Q: What is the target, and where is the site?

A: It is a DUF3954 domain-containing protein, possibly just one domain of it. The site spans several strands, their neighbouring loops, the N-terminus and a little helix.

Q: The target sequence is: MNKYGGTLTKISTLEVGTKFYVVNGAWDGEVVEKDGIKQLIVGRGRTIPLTGKNAEYELYIDIKKNA

The starting binder, a nanobody, is: QVQLVETGGGLVQAGGSLRLSCAASGNISGIITMGWFRQAPGKQRELVAAIQDDGITRYADSVKGRFTISRDNTKGSVYLQMNSLKPEDTAVYYCAAYYVSDDLELQPYWGRGTQVTVSS

Modelled complex:
């Protein structure tokens, strides 16, 4: 299993609006939509489009409830 | 690639203070967060504090008000000021960084760790 906790999750499968805590990376992530394209927020307003090879991107996360 | 080196650990009396330093070397411009994790024998590694590239900080509840994380972006360095230390703060403290490459790859980097021991 994983060393640090959390669940290994393909980020592109998360619904827009999902907020999560990245285990062992110590940062808060969020899935948003921009111009019809799902994005992962990576700080300071920067986003990574979850398309192409990035659609397969995976992180160990804990989903935040009641966001 | 990024390398992380911790310094500043040691033995301290309860109620005392220590300051940990972590220097990042290599291509530091892609770092999105830096922080400190700790692991006591027989326990899971846990977050202590983190600071994002925009200055937002996060602390474990057990250290809020006692520990302060700060960052020198020009040197790629992060510091942890630990005040009012308690025996339960005894652990190996690891510096960590999350890095975003030009290829949008997120990877954690870890230091070797530095021992902090708080005696009663």

How should I read the comparisons?

A: All structures and binding effects here are predicted by a model, not measured in a laboratory. Each mutant is made from and compared with the incumbent, the best design so far. The start has no reliable pose on the target. Numbering is sequential along each chain.

Q: If the D54→S mutant were made, in CDR2, would it lose grip on the target?

A: No, its predicted grip stays about the same. The replacement removes a negative charge, but neither version settles into a trustworthy pose, so there are no contacts to compare. The start remains the incumbent.

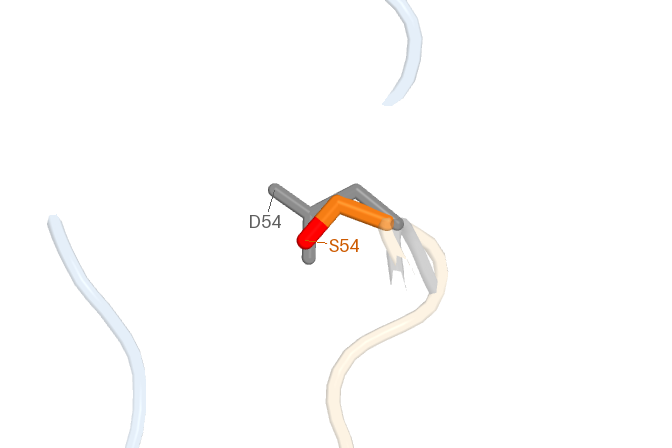
D54→S, with the old binder overlaid on the new pose and no target residue near enough to draw; close-ups show old side chains gray, new ones orange and target residues blue. Here and below, any dashes link polar atoms that lie close in one sampled model; the text goes by what most predictions agree on, which may be fewer bonds.

Q: Verdict on L104→R, in CDR3?

A: Predicted to be neutral. A pose does emerge, in which the arginine lies against target P49 and hydrogen-bonds to the backbone of target T47, while its own backbone bonds to target N54. These contacts bring no clear advantage, and the replacement is not kept.

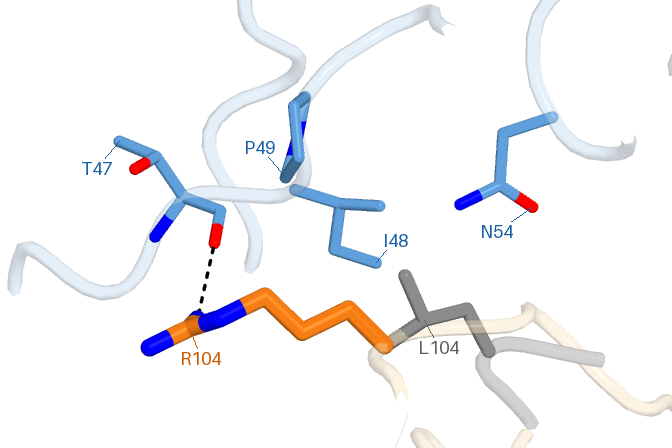
L104→R, with target T47, I48, P49 and N54.

Q: Suppose someone swaps in I32→M in CDR1 and V100→L in CDR3. Is that an upgrade for binding?

A: No, more of a wash in the prediction. The methionine rests on target W27 and V42, while the leucine only grazes target V42, R46 and I48. Both replacements exchange one hydrophobic side chain for another, which may be why little changes. The start stays.

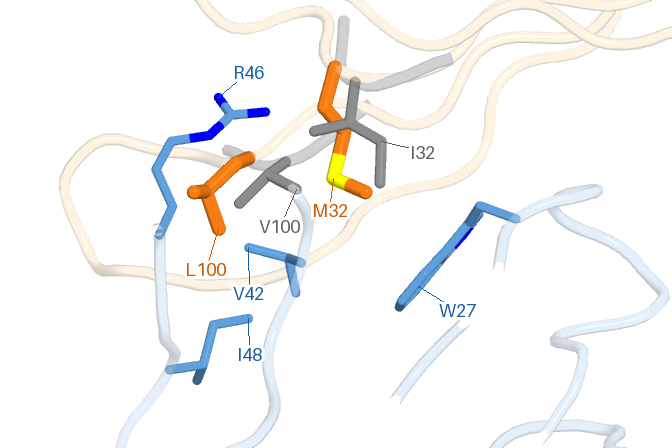
I32→M and V100→L, with target W27, V42, R46 and I48.

Q: Quick sanity check on Y98→W, in CDR3: gain, loss, or wash?

A: A predicted gain. Where the tyrosine design has no dependable pose, tryptophan nestles against target N24, G25, W27 and L59. Its larger ring plausibly covers more of this patch of loop and hydrophobic side chains. This mutant becomes the incumbent.

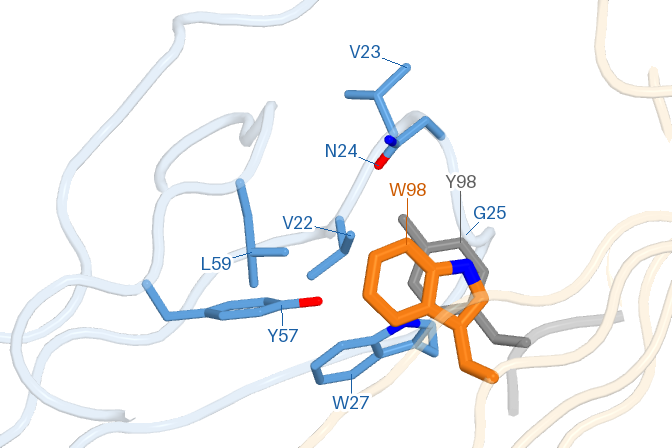
Y98→W, with target residues including N24, G25, W27 and L59.

Q: Does binding survive T33→S in CDR1, together with D54→S and L104→R?

A: Yes, and it is predicted to improve. Binder S33 keeps threonine's contact with target W27 and adds a hydrogen bond to the backbone of target A26. Binder S54 only brushes target R44, which the aspartate leans on. Binder R104, like the leucine, meets target P49 and bonds through its backbone to target N54.

Elsewhere, binder F37 moves from target N24 to V23, binder L47 and A50 pick up target N24 and A26 respectively, and binder W98 leaves target N24 and G25. The new hydrogen bond may help, but no single replacement can take the credit. All three carry forward.

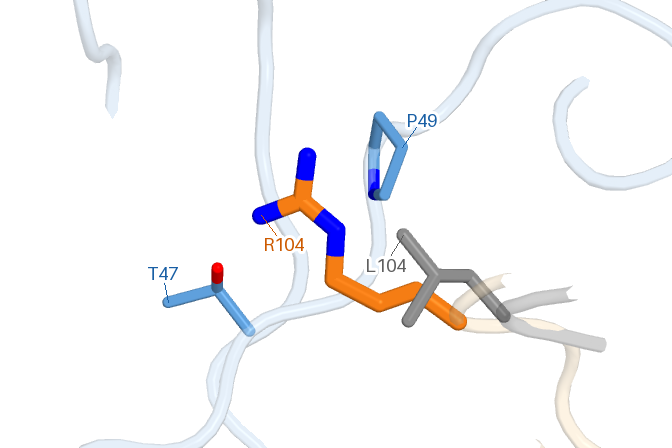
L104→R, with target T47 and P49.

Q: Would Q52→F, in CDR2, likely compromise the binder's hold?

A: Yes, the modelled hold weakens. Glutamine touches target W27 and hydrogen-bonds to target D28. Phenylalanine lies against target A26, W27 and D28 but cannot make that bond. The pose shifts, and binder F37 trades target Y4 and V23 for N24. The rigid ring may be too bulky here, and the incumbent stands.

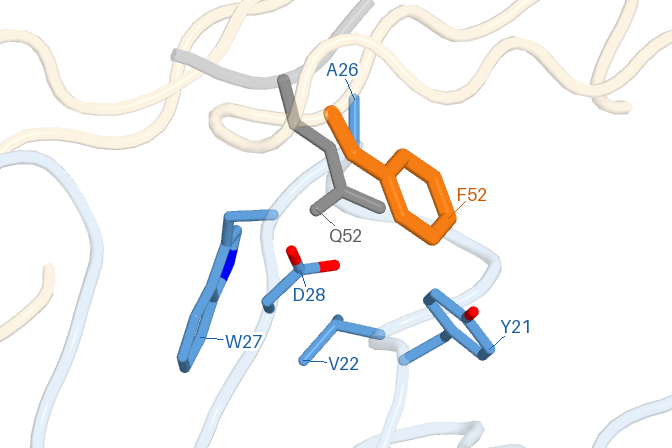
Q52→F, with the old binder overlaid on the new pose, beside target Y21, V22, A26, W27 and D28.

Q: If the S54→T mutant were made, would it lose grip?

A: No, its computed grip is much the same. Threonine's extra methyl group turns a glancing touch on target R44 into fuller contact, apparently to little effect. Serine stays.

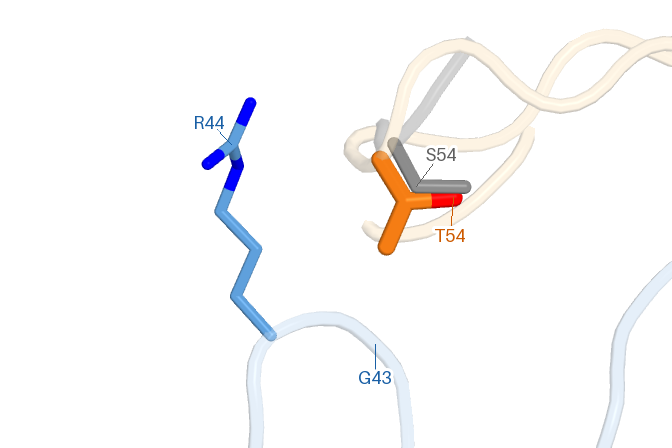
S54→T, with target G43 and R44.

Q: Verdict on D102→V with P108→D, both in CDR3?

A: Beneficial, by prediction. Neither position makes lasting contact with the target before or after, and binder D53 stops packing against target R44, so the contacts do not explain it. Moving a negative charge and removing a proline might alter the loop's shape, though the two effects cannot be separated. Both replacements join the incumbent.

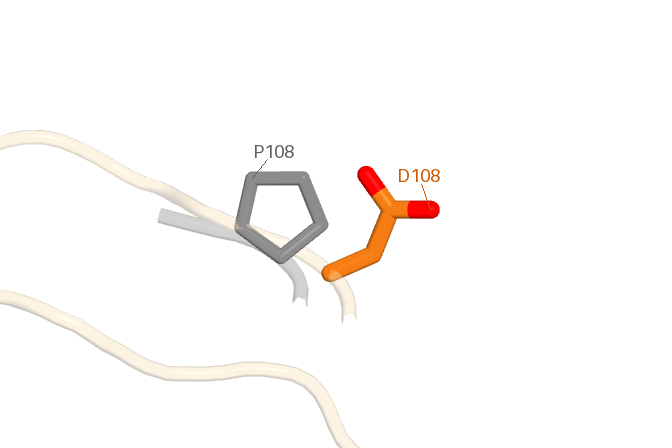
P108→D, with no target residue near enough to draw.

Q: Suppose someone swaps in S54→D in CDR2, with W98→F and L106→M in CDR3. An upgrade?

A: No, a predicted downgrade. The aspartate loses the contact that serine now makes with target R44. Binder W98 sits against target V23, A26 and W27, whereas the smaller phenylalanine meets N24, G25 and W27. The methionine keeps leucine's contacts with target W27, I48 and Y57, but trades target L59 for L40 and loses the backbone hydrogen bond to Y57. A poorer fit around target W27 is plausible, though the blame cannot be divided. None is kept.

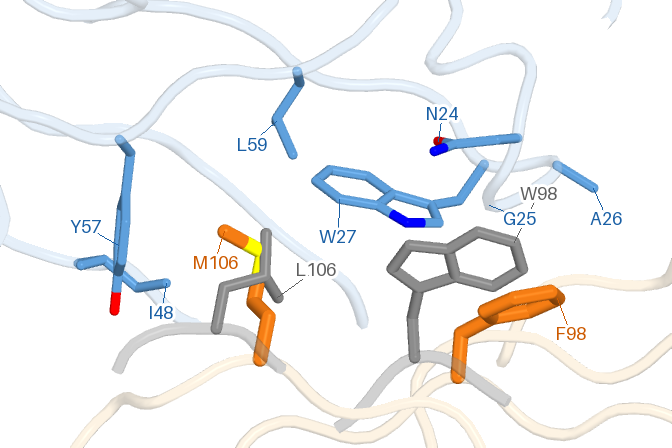
L106→M and W98→F, with target residues including G25, W27, I48, Y57 and L59.

Q: Quick check on A50→W, in CDR2: gain, loss, or wash?

A: A predicted loss. Tryptophan reaches only target A26, just as alanine does. Binder D53 gains contact with target R44 as binder S54 loses it, binder W98 trades target V23 for L59, and binder S33 comes off target W27. The added bulk seems to disturb its neighbours without finding new surface. Alanine stays.

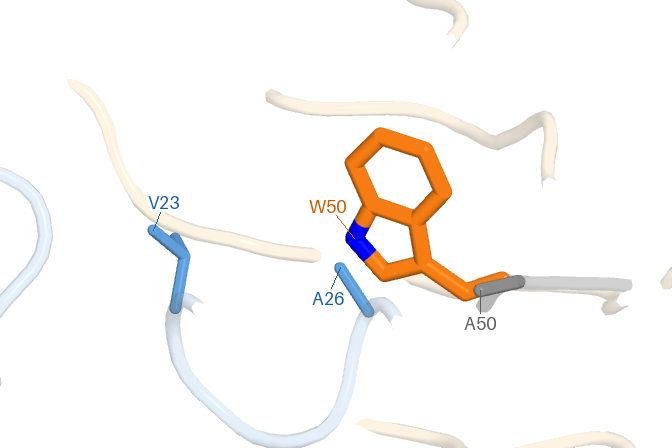
A50→W, with target V23 and A26.

Q: Does binding survive Q52→L intact?

A: Yes, and modelled binding improves. Glutamine rests on target W27, while leucine merely skims target A26, so the benefit may be indirect. The backbone of binder I31 gains a hydrogen bond to target R46 as binder I32 loses contact with that arginine. Binder S33 moves its bond from the backbone of target A26 to that of G25, and binder F37 trades target Y4 for N24. Leucine perhaps lets the surfaces settle in a way the larger phenylalanine does not. It is carried forward.

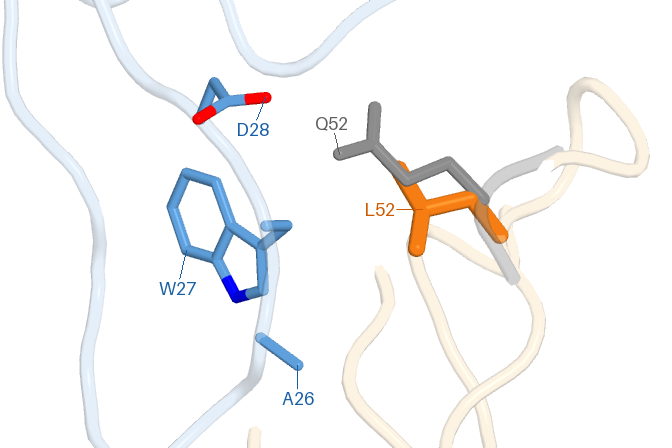
Q52→L, with target A26, W27 and D28.

Q: Would Q107→R, in CDR3, likely compromise the hold?

A: Unlikely; the predicted hold hardly changes. Either side chain only brushes target Y57, so the added charge seems to find no partner. The incumbent is unchanged.

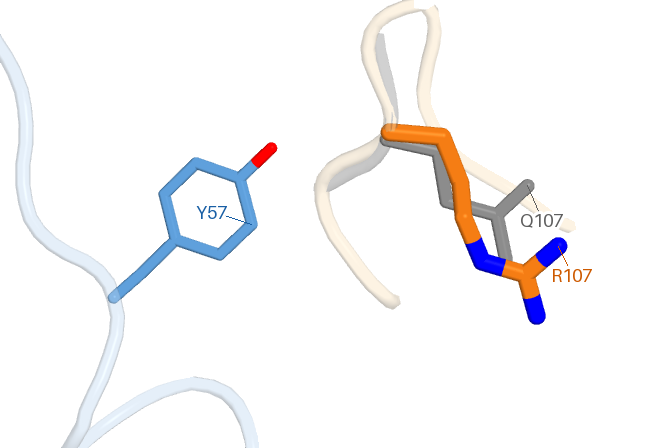
Q107→R, with target Y57.

Q: If the D108→R mutant were made, one position along, would it lose grip?

A: Yes, its predicted grip loosens greatly. Aspartate just grazes target Y57, and arginine has no persistent contact. The larger changes lie in the binder's framework: Q44 and R45 lose their hydrogen bonds to the backbone of target N2 and K3, and F37 leaves target G25. New contacts from binder R58 to target Y21 and binder W98 to target V22 do not compensate. The longer, oppositely charged side chain may indirectly unsettle the target's N-terminus. Aspartate stays.

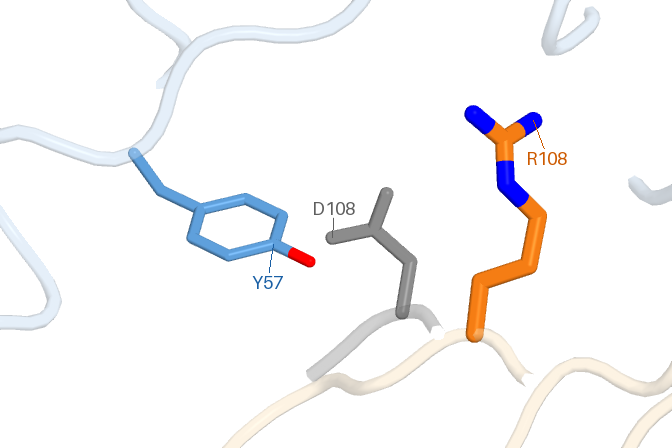
D108→R, with target Y57.

Q: Verdict on W98→S with L106→S?

A: Severely detrimental in the prediction. In the incumbent, W98 covers target N24, G25, W27 and L59 and hydrogen-bonds to the backbone of N24. Binder L106 lies against target W27, Y57 and L59, its backbone bonding to target N54. With two small polar serines, no reliable pose remains. The pair probably forms a hydrophobic anchor, though their separate shares are unknown. The incumbent stands.

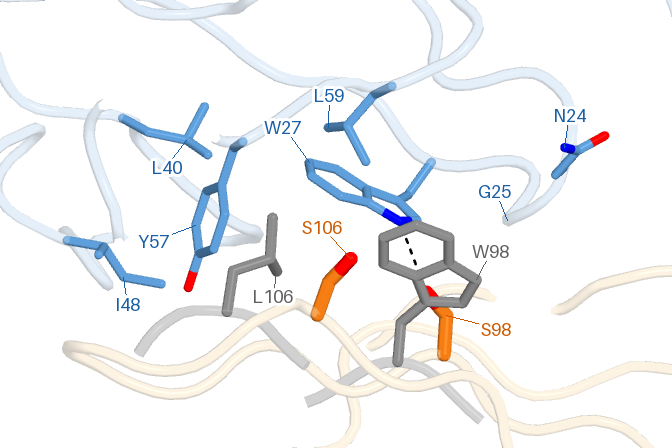
W98→S and L106→S, with target residues including N24, W27, Y57 and L59.

Q: Suppose someone swaps in Y99→L, in CDR3. Is that an upgrade?

A: Yes, a computed upgrade. Neither side chain stays in touch with the target, so the contacts offer no explanation. An effect on the loop beside binder W98 is one possibility. This mutant becomes the incumbent.

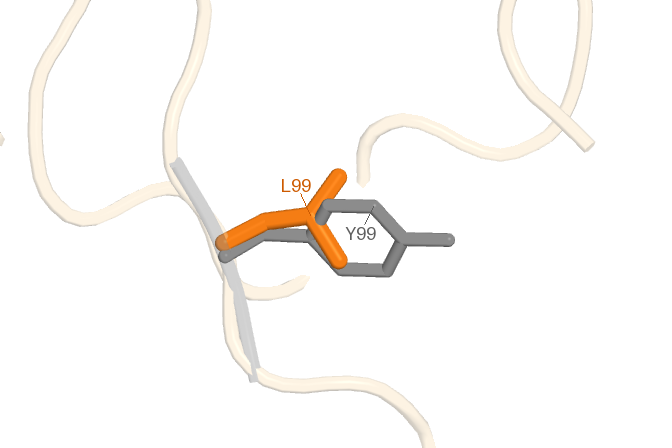
Y99→L, with no target residue near enough to draw.

Q: Quick sanity check on G30→L, in CDR1: gain, loss, or wash?

A: A large predicted loss. Both residues hydrogen-bond through their backbone to target R46, but other contacts rearrange. Binder I32 gains target R46, binder A50 gains target A26, and binder S33 shifts its bond from target G25 back to A26. Binder R58 loses its bond to the backbone of target A26, and binder Q44 comes off target K3. Glycine may permit a loop shape that leucine cannot adopt, and it stays.

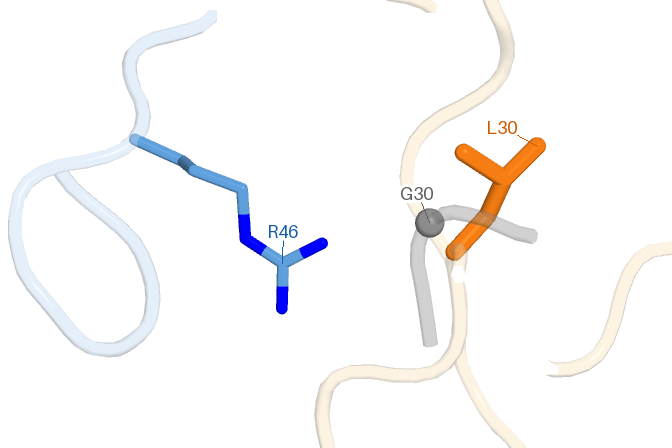
G30→L, with target R46.

Q: Which design is best overall?

A: The one carrying T33→S, Q52→L, D54→S, Y98→W, Y99→L, D102→V, L104→R and P108→D. It is predicted to bind far better than the start, with a confidently modelled interface.

Its sequence is: QVQLVETGGGLVQAGGSLRLSCAASGNISGIISMGWFRQAPGKQRELVAAILDSGITRYADSVKGRFTISRDNTKGSVYLQMNSLKPEDTAVYYCAAWLVSVDRELQDYWGRGTQVTVSS

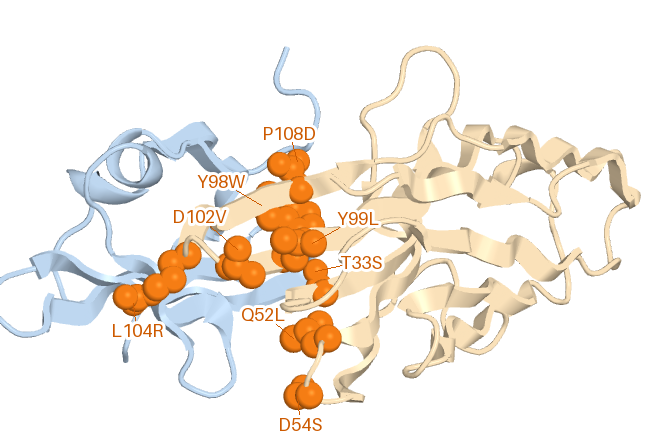
The whole final complex, with the target pale blue, the binder pale orange and side chains that differ from the start as orange spheres.

Q: What does this target want from a binder?

A: The predictions favor hydrophobic cover around target W27, Y57 and L59, supplied by a large aromatic at binder position 98 and leucine at 106. Binder I32 and V100 extend that cover to target V42 and I48.

They also favor polar contacts around this core. Binder S33, R58 and R104 hydrogen-bond to the target backbone at G25, A26 and T47, respectively. Binder D53 forms salt bridges with target R44 and R46, and binder R58 with target D28. The CDR1 backbone engages target R46, while framework Q44, R45 and W110 hold the target's N-terminus. Leucines at binder positions 52 and 99, and V102 paired with D108, are favored despite little direct contact.

On the binder, the predictions argue against tryptophan at 50, phenylalanine at 52 and, most strongly, leucine in place of G30, arginine at 108, or serines at both 98 and 106.